# Fitting an antibody to a mixed aromatic and charged surface

The site on this DUF952 domain-containing protein from Hymenobacter posed a problem of mixed chemistry. Aromatic and aliphatic side chains lay among histidines, arginines and glutamates, so an antibody Fv had to cover nonpolar surface while offering partners to polar groups that lost their water.

Target sequence: MQFYYRITEVKTWLTAQHTGFFASPDLVVTGFIHASPRHQVLTTANLYFPNESELLALEIDPVLLREAGVELELIWRGERQETFAHIFGAIPISAIRRVLELRRNAAGEFSIQTEPSG

Starting Fv: VH: EVKLVESGEGLVKPGGSLKLSCAASGFTFSDYGMSWVRQTPEKRLDWVAYINYRGNLQYYADTVKGRFTISRDNARNTLYLQMSSLKSEDTAMYYCTRMYDDGVFYYFDVWGTGTTVTVSS VL: DIVMTQSQKFMSTSVGDRVSVTCKASQNVRRYLAWYQQKSGQSPKVVIYSATTRASGVPDRFTGSGSGTDFTLTISNVQSEDLAEYFCHQLYSGPQTFGGGTKLEIK

Backbone model:
């Protein structure tokens, strides 16, 4: 029921479509890929990507991820009062349900372009 | 208050061994990856080793591979560095660090007070 | 290994001035860069992460800028307590590496 989201650049996603797997630098530095709950997507994009005009959020299905043999763990961050996801391996594109497009609005903040108002 | 306190300082001869400990308090230790970072007498910072929060994945700098072992005891809130085959180049102040992550990015947000390792003949 | 270069080892300034500490990466590290402050006799303390984000409790006179290979830590309205050594740190690729440090002196 609940999905998790990895914010990434368009070029990185295009590479993943050719290789069949999404991987990012955190996987080889920390041992896992960081992902956010849905309501943190825009907050994270605005906080950490101030110079980007276009981003993607990869919608990851934990059930499909587990079926592909990739473990996901939920971890609570008390400082943020929020639960984040850690994904212990490259993400097969079969576990990515869809891709949300993030673009800046007139106020300069990211908004989601590819999904009806939710 | 989040705190990291290292111990196990020592003066050892080349080829010797030493075990460092880092006591963590004020946070849920088992939620965070941890590292050892050393500062040489010339003040250069060198990352030494990383261990993930589960304790089942370790990374090492090439200069210490095969000689150092990072480990953790999550029940005791303690990080360790077992050092063997010590060289004079290993002389440094050793810090333990917490790797904070915030959903996407990560950095060493808490550093310990440091403990000194001296290797001299 | 990714080499992080801080070309100025020492910088001198006065209270109230604006100073910029630079850091250059030998490869594109995107935004995986942090800045640490180390005062004499103390352990390092993070001031900037993700190239531009201030750590909690860091005064707004500290700003980080840049991405890719060229990064800057700017301190506006310098205060006497800003006397420290500043290190950049890349977390894009293992092994993680630090710059050589820039020591800020305040007159």
């Amino acid at each position: 029921m609940q999905f998790y989201y990895r914010i990434t650049e368009v070029k990185t996603w295009l590479t993943a479509q050719h290789t069949g797997f999404f991987a990012s630098p955190d996987l080889v530095v920390t041992g896992f890929i960081h992902a956010s709950p849905r309501h943190q997507v825009l907050t994270t994009a605005n906080l950490y990507f101030p110079n980007e005009s276009e981003l993607l959020a990869l919608e990851i299905d934990p059930v499909l991820l587990r079926e592909a043999g990739v473990e996901l763990e939920l971890i609570w961050r008390g400082e943020r009062q929020e639960t984040f996801a850690h994904i212990f391996g490259a993400i097969p594109i079969s576990a990515i349900r869809r891709v949300l497009e993030l673009r800046r609005n007139a106020a300069g903040e990211f908004s989601i372009q590819t999904e009806p108002s939710g | 208050e989040v705190k990291l306190v290292e111990s196990g300082e020592g003066l050892v001869k080349p080829g010797g061994s030493l075990k460092l400990s880092c006591a963590a308090s004020g946070f849920t230790f088992s939620d965070y990856g941890m590292s050892w970072v050393r500062q040489t007498p010339e003040k250069r910072l060198d990352w030494v080793a990383y261990i993930n929060y589960r304790g089942n994945l370790q990374y090492y700098a090439d200069t210490v591979k095969g000689r150092f072992t990072i480990s953790r005891d999550n029940a005791r809130n303690t990080l360790y560095l077992q050092m063997s085959s010590l060289k004079s180049e290993d002389t440094a102040m050793y810090y333990c660090t917490r790797m904070y992550d915030d959903g996407v990015f990560y950095y060493f947000d808490v550093w310990g007070t440091g403990t000194t390792v001296t290797v001299s003949s | 290994d990714i080499v992080m270069t801080q070309s100025q080892k020492f910088m001198s300034t006065s209270v109230g001035d604006r100073v910029s500490v630079t850091c250059k990466a030998s490869q594109n590290v995107r935004r995986y860069l942090a800045w640490y402050q180390q005062k004499s006799g103390q352990s390092p303390k993070v001031v900037i992460y993700s190239a531009t984000t201030r750590a909690s409790g860091v005064p707004d006179r500290f700003t980080g800028s840049g991405s890719g290979t060229d990064f800057t830590l700017t301190i506006s309205n310098v205060q006497s307590e800003d006397l420290a050594e500043y290190f950049c740190h890349q977390l894009y690729s293992g092994p993680q590496t630090f710059g050589g440090g820039t020591k800020l002196e305040i007159k």

All structures and effects on binding described here came from computation, and none was measured. Numbering runs sequentially along each chain; antibody residues are marked VH or VL, and unmarked residues belong to the target. Each variant was built on and compared with the reference, the best design up to that point.

## Variant 1

Changing VH tyrosine 106 to histidine and VL tyrosine 32 to phenylalanine was predicted to destabilize the complex. The smaller VH His106 kept Val29 and Thr30 but no longer reached Asp26 or His34, while VL Phe32 left Pro25 for Tyr48. Either mutation could have been responsible, and neither was kept.

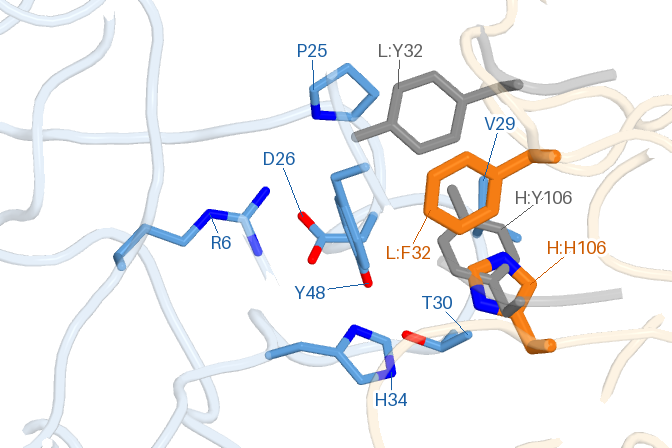
VH tyrosine 106 to histidine and VL tyrosine 32 to phenylalanine, with old side chains gray, new ones orange, and target residues including Pro25, Thr30 and Tyr48 blue. Dashes in these pictures mark polar contacts in a single prediction; only those that persist from model to model count as bonds in the text.

## Variant 2

VH aspartate 31 to asparagine, VH tyrosine 100 to aspartate, VH valine 104 to asparagine and VL arginine 31 to glutamine together destabilized the modelled complex. VH Asp100 gained a salt bridge to Arg77, and VH Asn104 a hydrogen bond to the Ile7 backbone. However, VH Asn104 lost Thr44, and VL Gln31 gave up the bond to the Tyr48 backbone. The new polar contacts may not have repaid their desolvation cost.

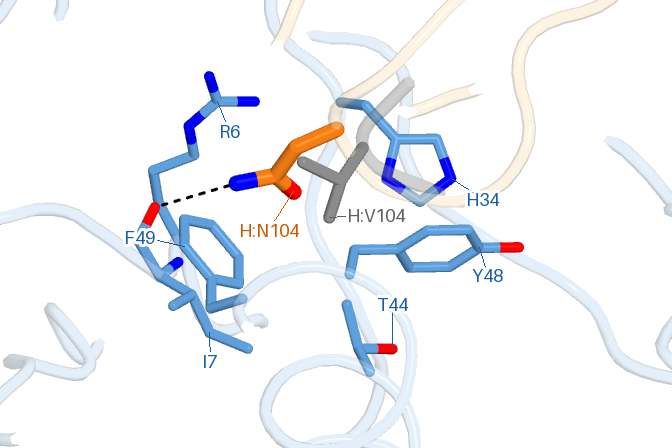
VH valine 104 to asparagine, near Arg6, Ile7, Thr44 and Phe49.

## Variant 3

For VH tyrosine 106 to asparagine with VL arginine 31 to serine, the prediction was a less stable complex. VH Asn106 hydrogen-bonded to His34 but abandoned the ring's contacts with Asp26, Val29 and Thr30, and VL Ser31 only grazed Tyr48 and Pro50. Together with variant 1, this suggested that a large ring suited VH position 106.

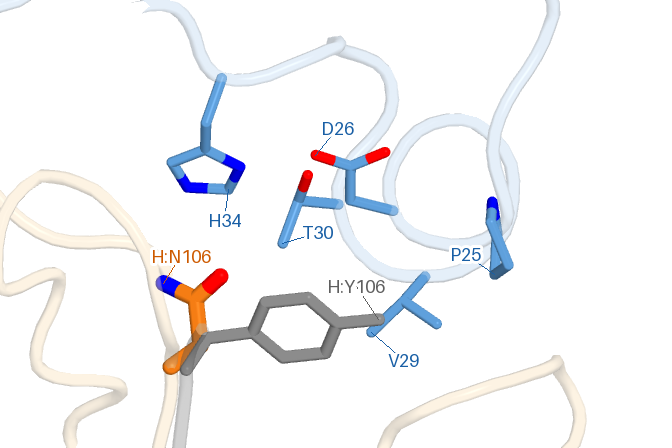
VH tyrosine 106 to asparagine, beside Asp26, Val29, Thr30 and His34.

## Variant 4

VH glycine 103 to histidine and VH phenylalanine 105 to glycine left predicted stability about unchanged. VH His103 settled against His34 and Phe84, the phenylalanine's packing with Tyr48 and Phe49 disappeared, and the antibody shifted on the target. Gains and losses plausibly cancelled, and the starting design remained the reference.

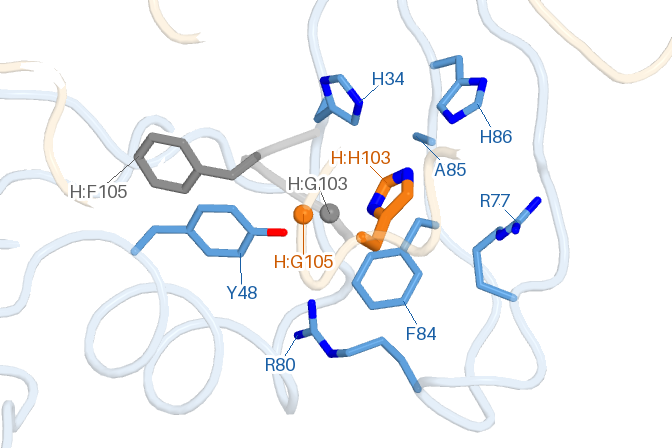
VH glycine 103 to histidine and VH phenylalanine 105 to glycine, with His34, Tyr48 and Phe84.

## Variant 5

VH aspartate 31 to asparagine with VH asparagine 52 to isoleucine was predicted to stabilize the complex. VH Asn31 preserved the main-chain hydrogen bond to Arg77. Whereas VH Asn52 had merely brushed Thr30, isoleucine lay against Gly31, Phe32 and Phe88. Covering this nonpolar patch was a likely explanation, although that mutation was not tested alone. The pair entered the reference.

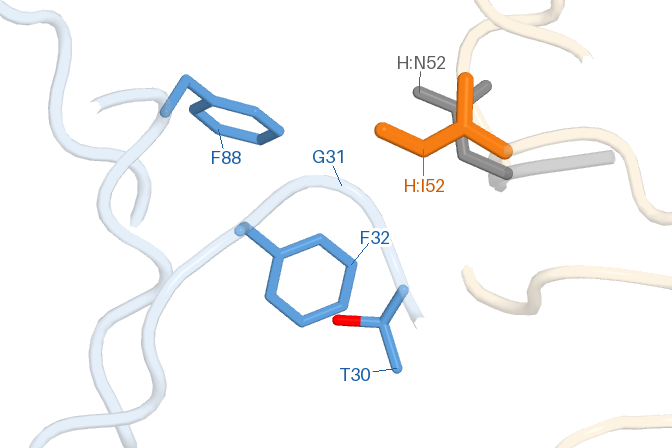
VH asparagine 52 to isoleucine, beside Gly31, Phe32 and Phe88.

## Variant 6

Combining VH tyrosine 53 to leucine, VH aspartate 101 to leucine, VH tyrosine 107 to glycine and VL arginine 31 to glutamate was predicted to destabilize the complex severely. The antibody could not be placed reliably, so its new contacts were unknown. In the reference, VH Tyr53 had hydrogen-bonded to Glu73 and His86, and VH Asp101 had paired with Arg77. Leucine side chains could supply neither interaction.

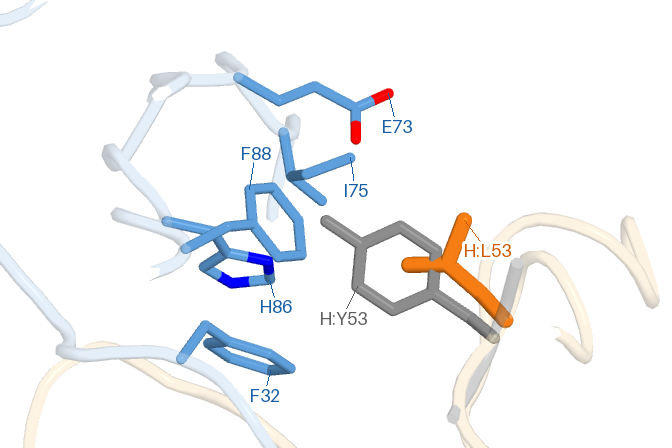
VH tyrosine 53 to leucine, superimposed on the reference pose near Phe32, Glu73 and His86.

## Variant 7

On its own, VH methionine 99 to leucine stabilized the modelled complex and was carried forward. Both side chains touched Thr30, so the local contacts did not explain the gain. The branched, less flexible leucine may have acted indirectly: salt bridges appeared between VH Arg98 and Glu79 and between VL Arg31 and Glu9, though VL Arg30 lost its own to Glu9.

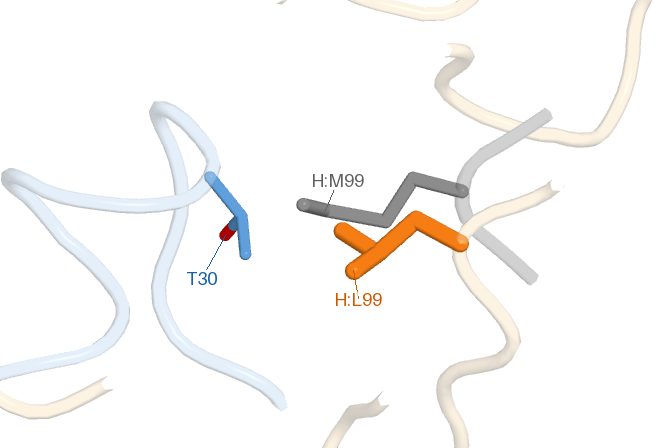
VH methionine 99 to leucine, next to Thr30.

## Variant 8

VH tyrosine 32 to lysine and VH aspartate 101 to leucine lowered the predicted stability. VH Leu101 contacted Thr30, Phe32 and His34 but forfeited the salt bridge to Arg77. VH Lys32 paired with Glu79 yet brought positive charge close to that same arginine. Replacing a counterion with a repelling neighbor probably made Arg77 harder to accommodate.

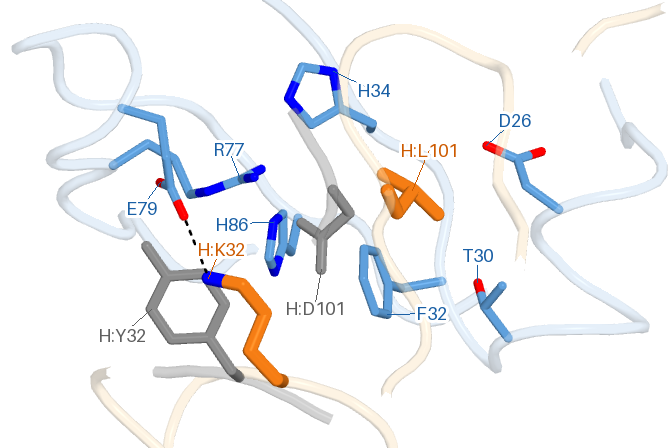
VH aspartate 101 to leucine and VH tyrosine 32 to lysine, around His34, Arg77 and Glu79.

## Variant 9

VH valine 104 to isoleucine, VL arginine 30 to glycine, VL arginine 31 to lysine and VL serine 50 to alanine were together predicted to stabilize the complex. With its extra carbon, VH Ile104 reached Ile7 while retaining Thr44 and Phe49. VL Ala50 rested against Tyr48, and VL Lys31 took over the serine's hydrogen bond to that residue's backbone, giving up the arginine's salt bridges to Glu9 and Glu52. VL Gly30 made no lasting contact. Better nonpolar fit may have helped, but no single mutation could be credited. All four joined the reference.

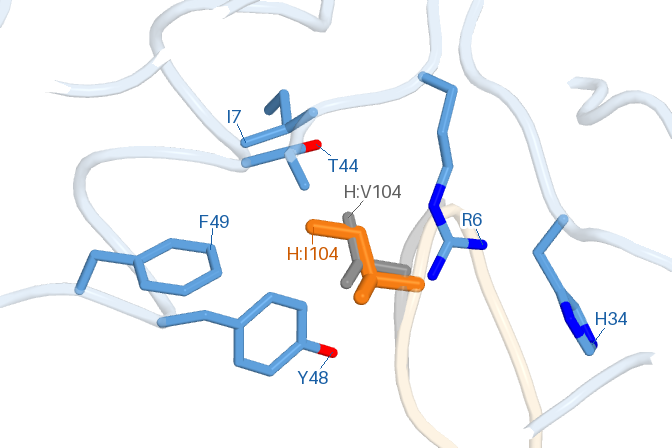
VH valine 104 to isoleucine, among Ile7, Thr44 and Phe49.

## Variant 10

The single mutation of VL tyrosine 32 to lysine was predicted to destabilize the complex. Tyrosine had leaned on Pro25 and hydrogen-bonded to Arg6, whereas lysine scarcely reached Asp26, and the binding orientation moved. A flexible cation apparently could not replace the ring and its hydroxyl.

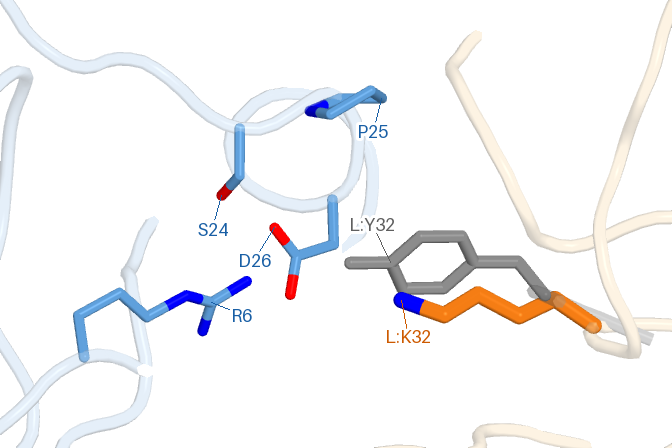
VL tyrosine 32 to lysine, near Arg6, Pro25 and Asp26.

## Variant 11

With VH isoleucine 104 to leucine and VL tyrosine 32 to leucine, the predicted destabilization was large. VH Leu104 exchanged Ile7 for Tyr48, VL Leu32 had no persistent partner, and VH Asn31 and VH Tyr32 lost contacts with Arg77. This again pointed to the value of VL Tyr32, although altered branching at VH position 104 may have contributed.

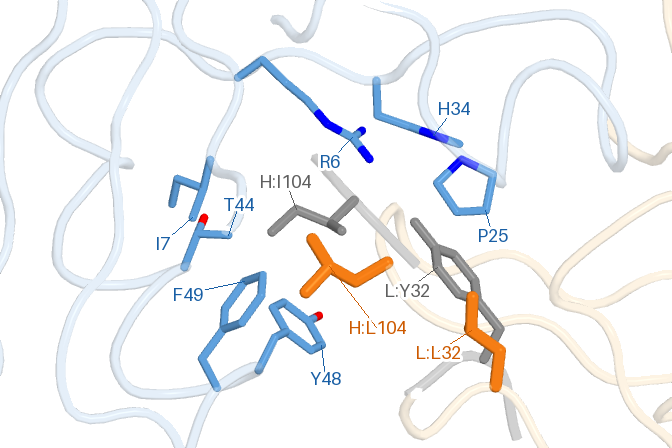
VH isoleucine 104 to leucine and VL tyrosine 32 to leucine, with Arg6, Ile7, Pro25 and Phe49.

## Variant 12

VH tyrosine 53 to phenylalanine, VH arginine 98 to histidine, VL threonine 52 to phenylalanine and VL tyrosine 92 to phenylalanine strongly destabilized the modelled complex. VH Phe53 kept most of its packing but lost the hydrogen bonds to Glu73 and His86, and VH His98 lost the salt bridge to Glu79. VL Phe52 added Asn51, and VL Phe92 stayed on Pro25, so the polar losses seemed the likelier cause.

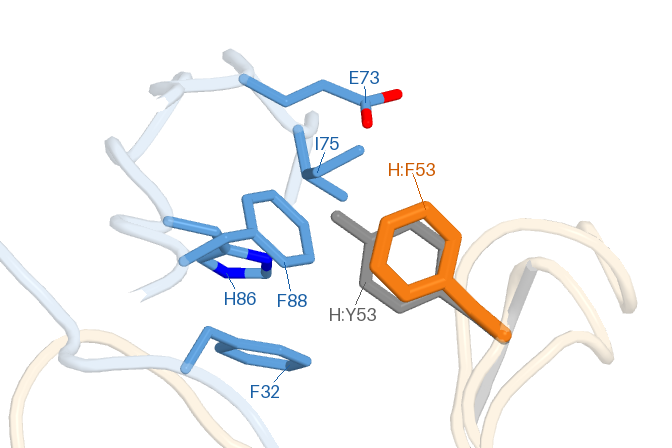
VH tyrosine 53 to phenylalanine, among Phe32, Glu73, His86 and Phe88.

## Variant 13

Mutating VH tyrosine 53 to arginine and VH aspartate 101 to glutamate was predicted to destabilize the complex. VH Arg53 paired with Glu73 and bonded to His86 but no longer covered Phe32 or Phe88. The longer VH Glu101 kept the salt bridge to Arg77 without the main-chain hydrogen bond. Matching charges apparently did not make up for altered shape.

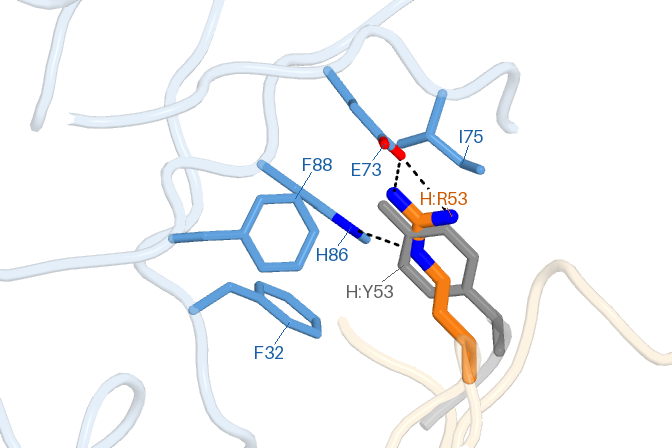
VH tyrosine 53 to arginine, with Phe32, Glu73, His86 and Phe88.

## Variant 14

VH tyrosine 32 to phenylalanine was predicted to be roughly neutral, and the reference was retained. The ring still lay against Arg77, while the hydrogen bond to Glu79 disappeared. That hydroxyl therefore seemed to contribute little.

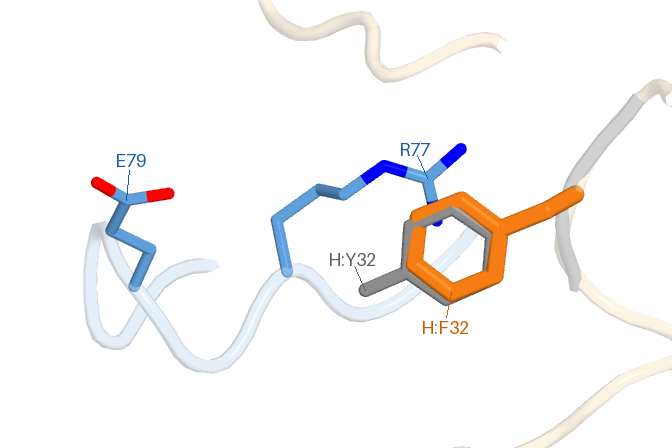
VH tyrosine 32 to phenylalanine, beside Arg77 and Glu79.

## What the target wanted from a binder

The best design was variant 9, which also carried the mutations of variants 5 and 7. Its interface was modelled with confidence, and its complex was predicted to be far more stable than the starting one.

Final Fv: VH: EVKLVESGEGLVKPGGSLKLSCAASGFTFSNYGMSWVRQTPEKRLDWVAYIIYRGNLQYYADTVKGRFTISRDNARNTLYLQMSSLKSEDTAMYYCTRLYDDGIFYYFDVWGTGTTVTVSS VL: DIVMTQSQKFMSTSVGDRVSVTCKASQNVGKYLAWYQQKSGQSPKVVIYAATTRASGVPDRFTGSGSGTDFTLTISNVQSEDLAEYFCHQLYSGPQTFGGGTKLEIK

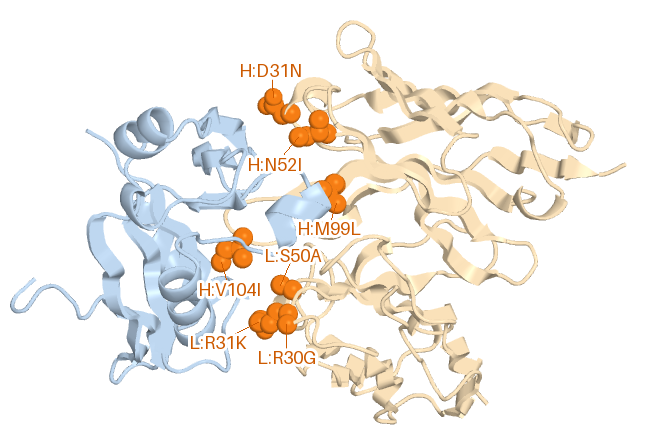
The whole final complex, with the target pale blue, the antibody pale orange and side chains that differ from the start as orange spheres.

The predictions favored branched nonpolar side chains on nonpolar patches: VH Ile52 against Phe32 and Phe88, VH Leu99 against Thr30, and VH Ile104 among Ile7, Thr44 and Phe49. They also favored keeping VH Tyr53 and VL Tyr32, which combined packing with hydrogen bonds, and VH Tyr106 over Asp26, Val29 and Thr30. At VH position 32, a ring alone sufficed. The preferred design paired VH Asp101 with Arg77 and VH Arg98 with Glu79, and surrounded Tyr48 with VH Phe105, VL Ala50 and VL Lys31.

The predictions disfavored designs that shrank VH Tyr106, removed the ring of VL Tyr32, stripped VH Tyr53 of its ring or hydroxyl, or left Arg77 facing a cation without its acidic partner. Most of these preferences were inferred from combined mutations; only VH position 99, VH position 32 and VL position 32 were tested alone.